The binder covered a proline-rich patch of bacterial cytochrome c-551, formed mostly by loops and a short stretch of helix. Every structure here was modelled, and computation, not measurement, decided whether a change helped, harmed or preserved binding.

Target sequence: MKNRLLALLVSAAALSLQPALAQDGLALFNSKPCAACHSVDSKRVGPALKDVAQKNAGVKDAVTTLASHIKNGTQGNWGPIPMPPNPVTDDEAKVLAEWILSLK

Starting design, a 90-residue minibinder: SGYAKYFRKLKNKEDLAGLAKAYSVSADYFIKKYKKTKDKKEKRIAKRNAEYIIGTLEVLAEVTKDDKDYKKDRKKFKKLKKKYEKIKNQ

Folding the sequences together gives this model.
């Protein structure tokens, strides 16, 4: 490699593909545009994430449904303003959904 | 847009800006993905979110129209609106 910045970026790229960051729901929430509209404890444009967790308590297939809403977008569940589809993989959407549902 | 009446009900300009940001990230991602995949579903998503961004920016311009502190921001809203009109019309 003729430039040390490129060698550093290769190492950082390997570390930045860390599955642990993709599995950490809070870190993933902060790396995506979620916080522009959501917080854990209070309503913003979108619902407080604790309210989402509480509404889905005991609901069959809640992780799958919420992951689909995160990936594909949704509207009407919490009001008329649409939540857009987010730039997430299937695995990232599942990690986010599991983390949100754990906030009970 | 048809959603402007709902955007006007948001309580503050920061919520509107956050909403515009969320729609912009989605529209930019899906138009870029469409250019690679040629999947018409991705173009449709990008166009829909571009429409939402335009509506949100129109409300931001409206609620700040008499506030001189937002004059620079209103010029930025016009430039962003033009960007997303191009995406909407693809």
């Amino acid at each position: 490699m003729k430039n040390r910045l490129l060698a550093l970026l290769v190492s950082a790229a390997a570390l930045s593909l860390q599955p642990a960051l993709a599995q950490d729901g809070l870190a993933l929430f902060n790396s995506k545009p979620c916080a522009a509209c959501h917080s854990v404890d209070s309503k913003r444009v979108g619902p407080a994430l604790k309210d989402v967790a509480q509404k889905n308590a005991g609901v069959k297939d809640a992780v799958t449904t919420l992951a689909s809403h995160i990936k594909n977008g949704t509207q009407g569940n919490w009001g008329p303003i649409p939540m857009p589809p987010n730039p997430v993989t299937d695995d990232e959407a599942k990690v986010l959904a599991e983390w949100i549902l754990s906030l009970k | 847009s048809g959603y402007a009446k709902y955007f006007r009900k948001l309580k503050n300009k920061e919520d509107l800006a956050g909403l515009a940001k969320a729609y912009s990230v989605s529209a930019d991602y899906f138009i870029k993905k469409y250019k690679k995949t040629k999947d018409k579903k991705e173009k449709r998503i990008a166009k829909r979110n571009a429409e939402y961004i335009i509506g949100t920016l129109e409300v931001l311009a409206e609620v700040t129209k008499d506030d001189k502190d937002y004059k620079k921001d209103r010029k930025k809203f016009k430039k962003l609106k033009k960007k997303y009109e191009k995406i909407k019309n693809q």

The binder's Y3, Y6 and F7 lay along target P80, I81 and P82, while its L10 and L19 met target V45 and I81. Its second helix ran from target R44 across to P33 and the P82 to P87 loop, which its third helix also touched. Each variant was made from the best design so far, called the working design.

## Variant 1

Y6->E and Y52->W versus the starting design: predicted to be about equivalent. In the binder's first helix, glutamate still lay against target P80 and I81, and in the third, tryptophan took over the contact with target P82. Both positions kept their partners, and neither change was retained.

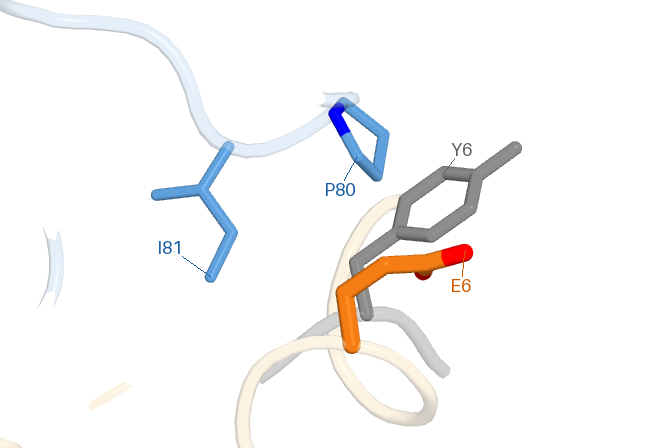
Y6->E beside target P80 and I81, with the old side chain gray, the new one orange and target residues blue. Dashes in these pictures mark polar contacts in a single prediction; the discussion ignores those that don't recur across predictions.

## Variant 2

D15->Y, G18->V and A22->L — predicted call: far worse. Binder D15 had formed a salt bridge with target R44, while binder G18 and A22 had grazed the surface around target C37. No reliable bound arrangement emerged. Larger side chains may have crowded that close approach, but there were no new contacts to check this against.

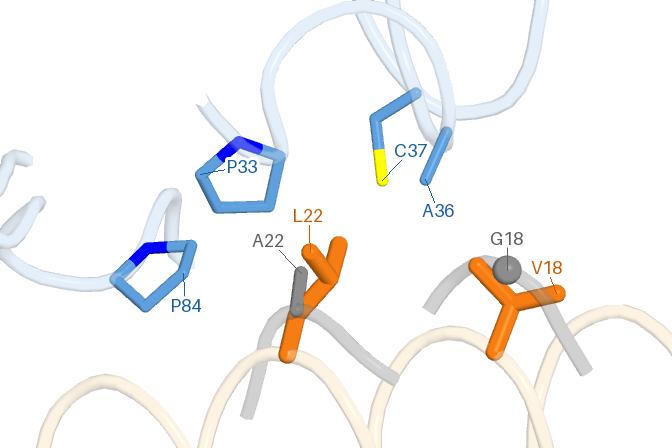
A22->L and G18->V near target P33, A36, C37 and P84.

## Variant 3

Note: Y29->F, Y52->R, R74->K and N89->K were expected to weaken the complex greatly. Binder F29 stayed on target P87, and positions 74 and 89 made no steady contact. Arginine gave up the tyrosine's packing on target P82, and binder L10 left target V45 and I81. Losing the ring at 52 was a plausible cause, though it was not tested alone.

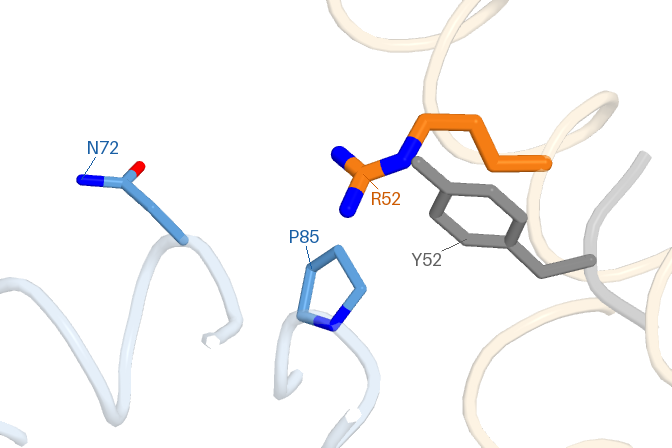
Y52->R near target N72 and P85, with the old binder laid onto the new pose.

## Variant 4

G18->F and S26->R versus the working design: much weaker in the prediction. Phenylalanine reached target R44 and V45, and arginine kept the serine's contacts while adding target P33 and a hydrogen bond to N86. However, the binder shifted, and its Y3, Y6 and L10 each lost a contact. The added bulk seemed to gain local contacts at the expense of overall fit.

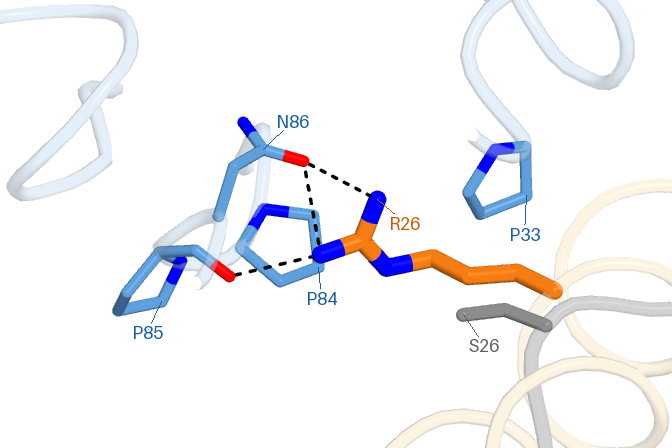
S26->R near target P33, P84, P85 and N86, with the old binder laid onto the new pose.

## Variant 5

D15->Y, A17->M and Y52->W — computed call: better. Position 15 traded its salt bridge with target R44 for packing against that residue, and still met target V45. An aromatic ring can lie along an arginine side chain, which may explain the gain, though no change was isolated. Binder M17 made no lasting contact, and W52 stayed on target P82. This became the working design.

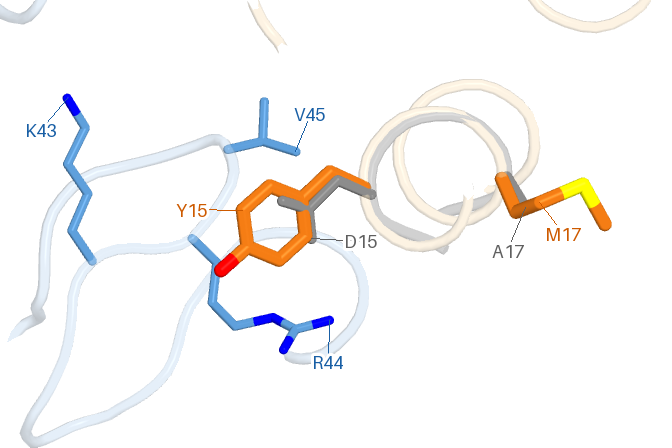
D15->Y and A17->M, with target K43, R44 and V45.

## Variant 6

Note: Y6->E, F7->Y, N49->T and T56->V were expected to strengthen the complex. Binder E6 still met target P80 and I81, and binder Y7 remained on I81. In the third helix, T49 only brushed the target and V56 stayed clear, but nearby W52 gained target P84. A subtle repacking may have helped, although the contacts singled out no change. All four were carried forward.

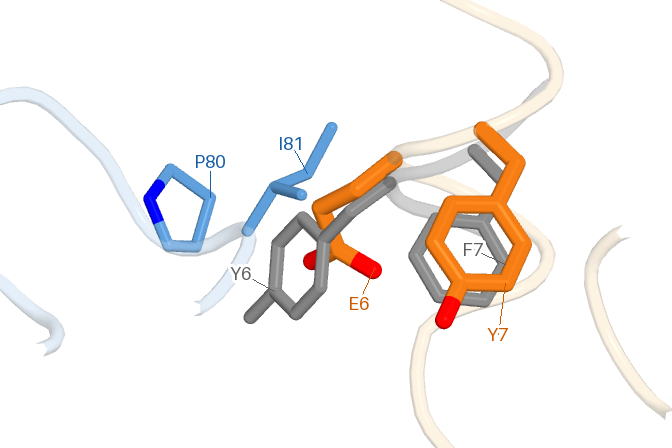
Y6->E and F7->Y beside target P80 and I81.

## Variant 7

K21->Y and I31->F versus the working design: predicted stronger. The lysine had no stable partner on the target, whereas tyrosine rested on target P33. Position 31 stayed out of contact. Aromatic faces pair well with proline rings, so the new packing was the likelier contributor. Both changes joined the working design.

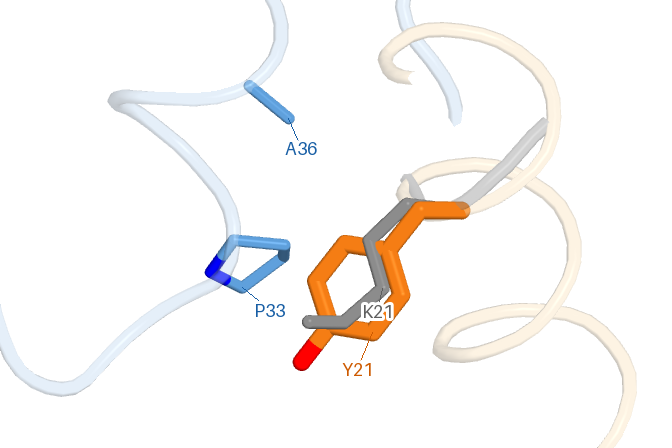
K21->Y beside target P33 and A36.

## Variant 8

L10->F and S26->M — modelled call: far worse. Phenylalanine kept the leucine's partners, target V45 and I81. Methionine reached target P33 but could not replace the serine's hydrogen bond to the backbone of target P85. Binder Y15, Y21 and Y23 each lost some packing, suggesting that the second helix no longer sat as well.

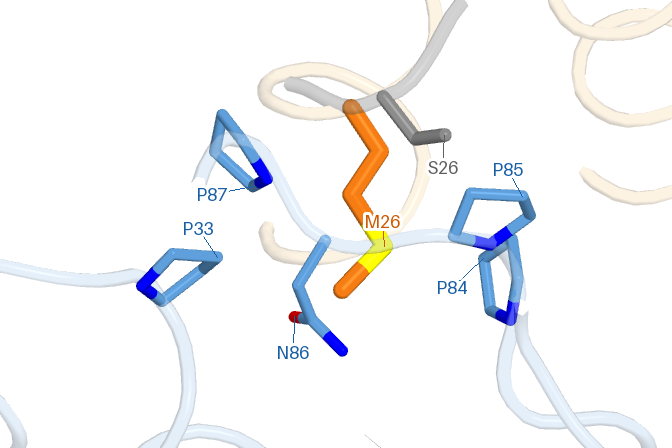
S26->M among target P33, P84, P85, N86 and P87.

## Variant 9

Note: E6->Q, S26->A, Y29->H and R48->M were expected to weaken the complex. Binder positions 6 and 29 kept their partners, and M48 gained target P85. Alanine, lacking a hydroxyl, lost the bond to the P85 backbone and only skimmed target P84. This suggested that small size alone was not enough at position 26.

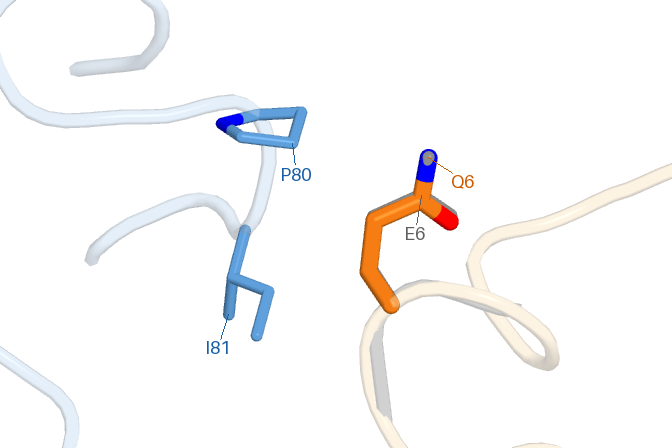
E6->Q beside target P80 and I81.

## Variant 10

Y21->I, A22->N, Y29->I and R48->I versus the working design: computed to be far weaker. Asparagine added a hydrogen bond to the backbone of target P33 and pressed against C37 and P84. Yet binder position 21 lost target P33, and binder Y23 lost its packing on target P82. Position 29 still reached target P87, and 48 remained free. Either the missing rings or crowding at 22 could have been responsible.

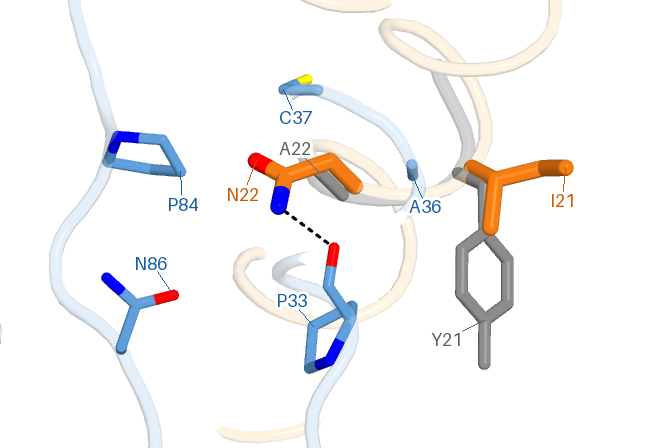
A22->N and Y21->I near target P33, A36, C37, P84 and N86.

## Variant 11

Y7->P, Y15->L and F30->W — predicted call: much worse. Proline lost the contact with target I81 and probably distorted the first helix, since binder Y3 and L10 also lost contacts. Leucine still covered target R44 and V45 but lacked the hydrogen bond that Y15 by then made to the backbone of target K43. A new bond from tryptophan to the target's P85 backbone did not compensate.

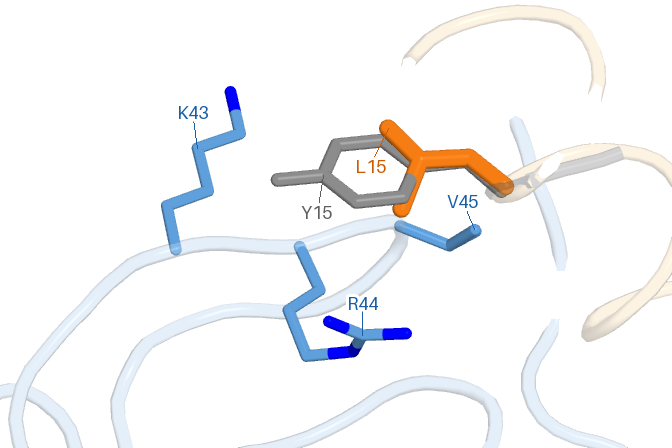
Y15->L beside target K43, R44 and V45.

## Variant 12

Note: E14->Q and I45->V were expected to leave the complex essentially unchanged. Binder E14 had only grazed target R44, so little was apparently lost when glutamine made no contact. Valine, one carbon smaller than isoleucine, still reached target P85. The working design stayed as it was.

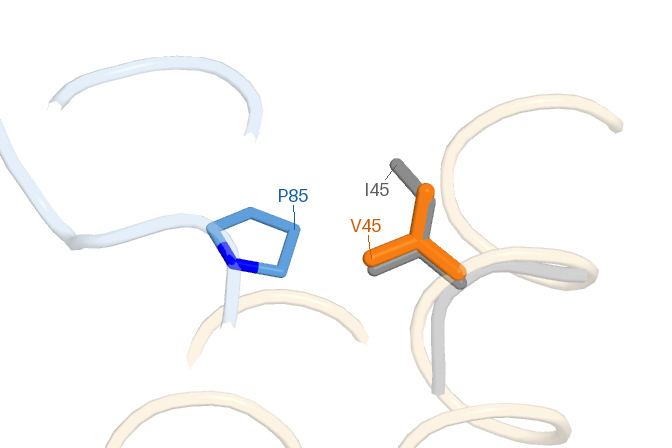
I45->V beside target P85.

## Variant 13

E14->A and F30->N versus the working design: about equivalent in the model. Alanine dropped a marginal contact with target R44. Asparagine hardly reached target P85, where phenylalanine had packed, and binder I45 lost that proline too. Binder T49 moved onto it and Y29 gained target N86, perhaps offsetting the losses. Neither change was kept.

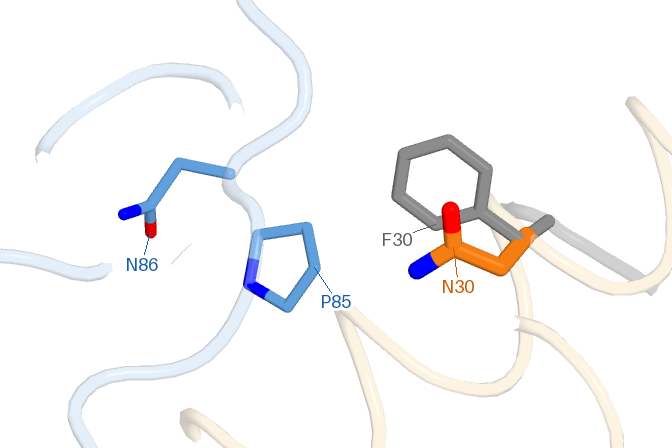
F30->N beside target P85 and N86.

## Variant 14

E6->K, Y21->Q and V25->F — computed call: far worse. Lysine held target P80 but lost I81, and glutamine only brushed target P33, where the tyrosine had rested. Phenylalanine kept the valine's partners, target P33 and P87. The result again fitted a preference for a ring at binder position 21, though charge reversal at 6 or bulk at 25 may also have mattered.

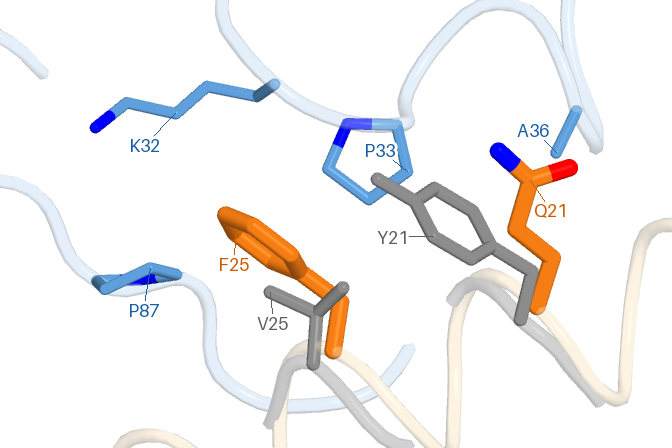
V25->F and Y21->Q near target K32, P33, A36 and P87.

## Variant 15

Note: A22->I, Y23->D, S26->M and Y29->W were expected to weaken the complex severely. The binder could not be placed with confidence. Its Y23 and S26 had hydrogen-bonded to the backbone of target P82 and P85, respectively. Replacing both hydroxyl-bearing side chains while enlarging position 22 plausibly undid the centre of the interface.

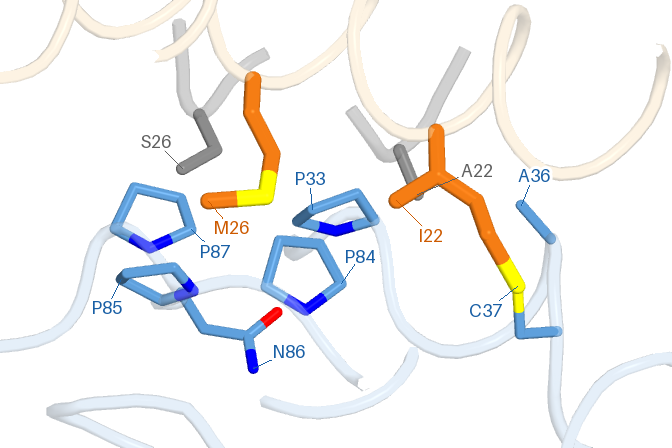
S26->M and A22->I near target P33, A36, C37 and P84 to P87.

## Variant 16

E14->A, L19->E and Y29->W versus the working design: predicted much weaker. Binder L19 had packed against target V45 and I81, which glutamate scarcely touched. Tryptophan kept target P87, and alanine at 14 had been tolerated in variant 13. Suspicion therefore fell mainly on placing a charge against a hydrophobic patch.

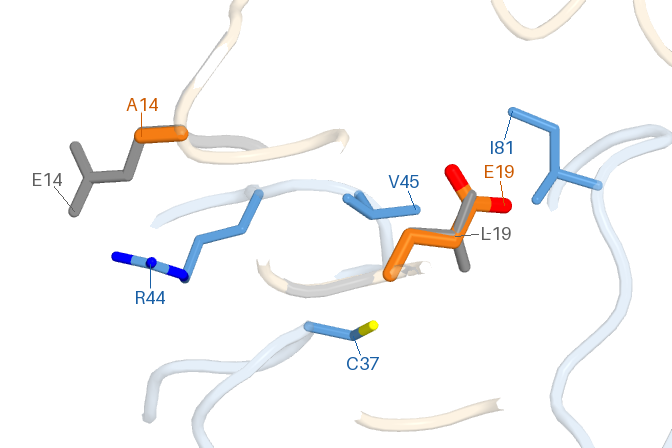
L19->E and E14->A near target C37, R44, V45 and I81.

## Variant 17

L10->F, E14->W and Y15->V — modelled call: worse. Binder F10 retained target V45 and I81, and W14 found no steady partner. Valine kept target V45 but lost both the packing on R44 and the bond to the K43 backbone. It was probably too short to stand in for tyrosine, although F10 could have shared the cost.

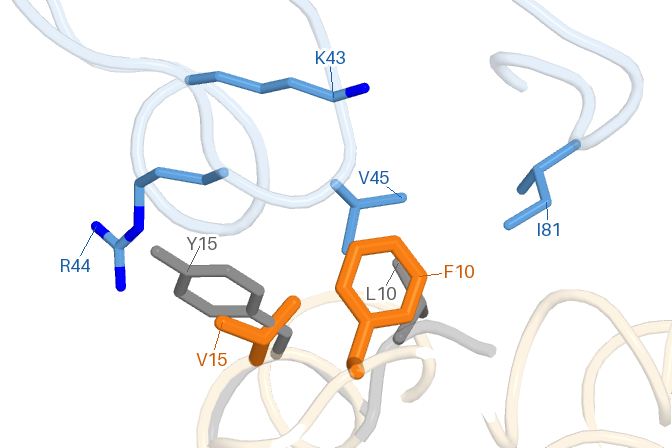
L10->F and Y15->V near target K43, R44, V45 and I81.

## Variant 18

Note: L10->A, A22->Y and I45->Y were expected to weaken the complex greatly. Alanine no longer reached target V45 or I81. Binder Y22 and Y45 added packing and hydrogen-bonded to target N86 and N72, respectively, while binder Y23 stopped packing against target P82. The new contacts apparently could not repay the lost leucine, the added bulk, or both.

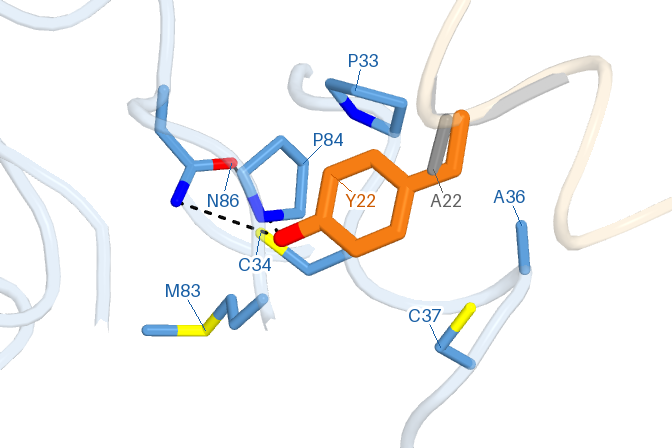
A22->Y among target P33, C34, A36, C37, M83, P84 and N86.

## The resulting design

Variant 7 was the best overall and was predicted to bind far better than the start. It carried Y6->E, F7->Y, D15->Y, A17->M, K21->Y, I31->F, N49->T, Y52->W and T56->V.

Final sequence: SGYAKEYRKLKNKEYLMGLAYAYSVSADYFFKKYKKTKDKKEKRIAKRTAEWIIGVLEVLAEVTKDDKDYKKDRKKFKKLKKKYEKIKNQ

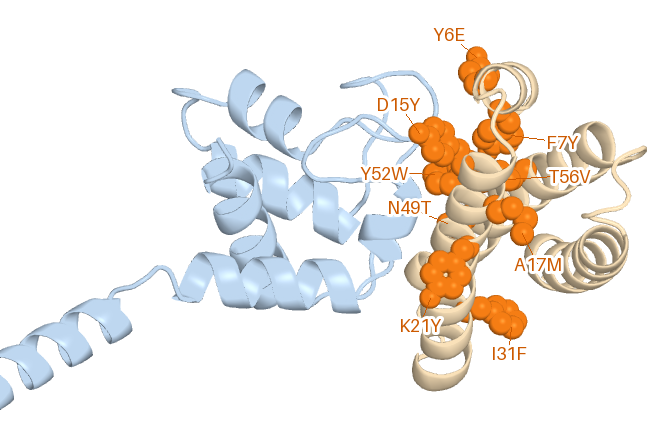
The whole final complex, with the target pale blue, the binder pale orange and side chains that differ from the start as orange spheres.

Because changes came in groups, the preferences at single positions remained inferences. The predictions favored aromatic rings against the target's prolines: binder Y21 on target P33, and binder Y23 and W52 on target P82 and P84. They also favored leucines at binder positions 10 and 19 over target V45 and I81, with an aromatic residue at 7 alongside. Hydroxyls on binder Y15, Y23 and S26 anchored the design to the target backbone at K43, P82 and P85, and the Y15 ring also covered target R44 and V45.

Binder positions 14, 30 and 45 tolerated some substitutions. The predictions went against designs with larger residues at 18 or 22, replacements for serine at 26, a charge at 19, or proline in the first helix. Overall they favored a close fit along the second helix, with small side chains where it approached the target and rings where there was room, over extra contacts gained by adding bulk.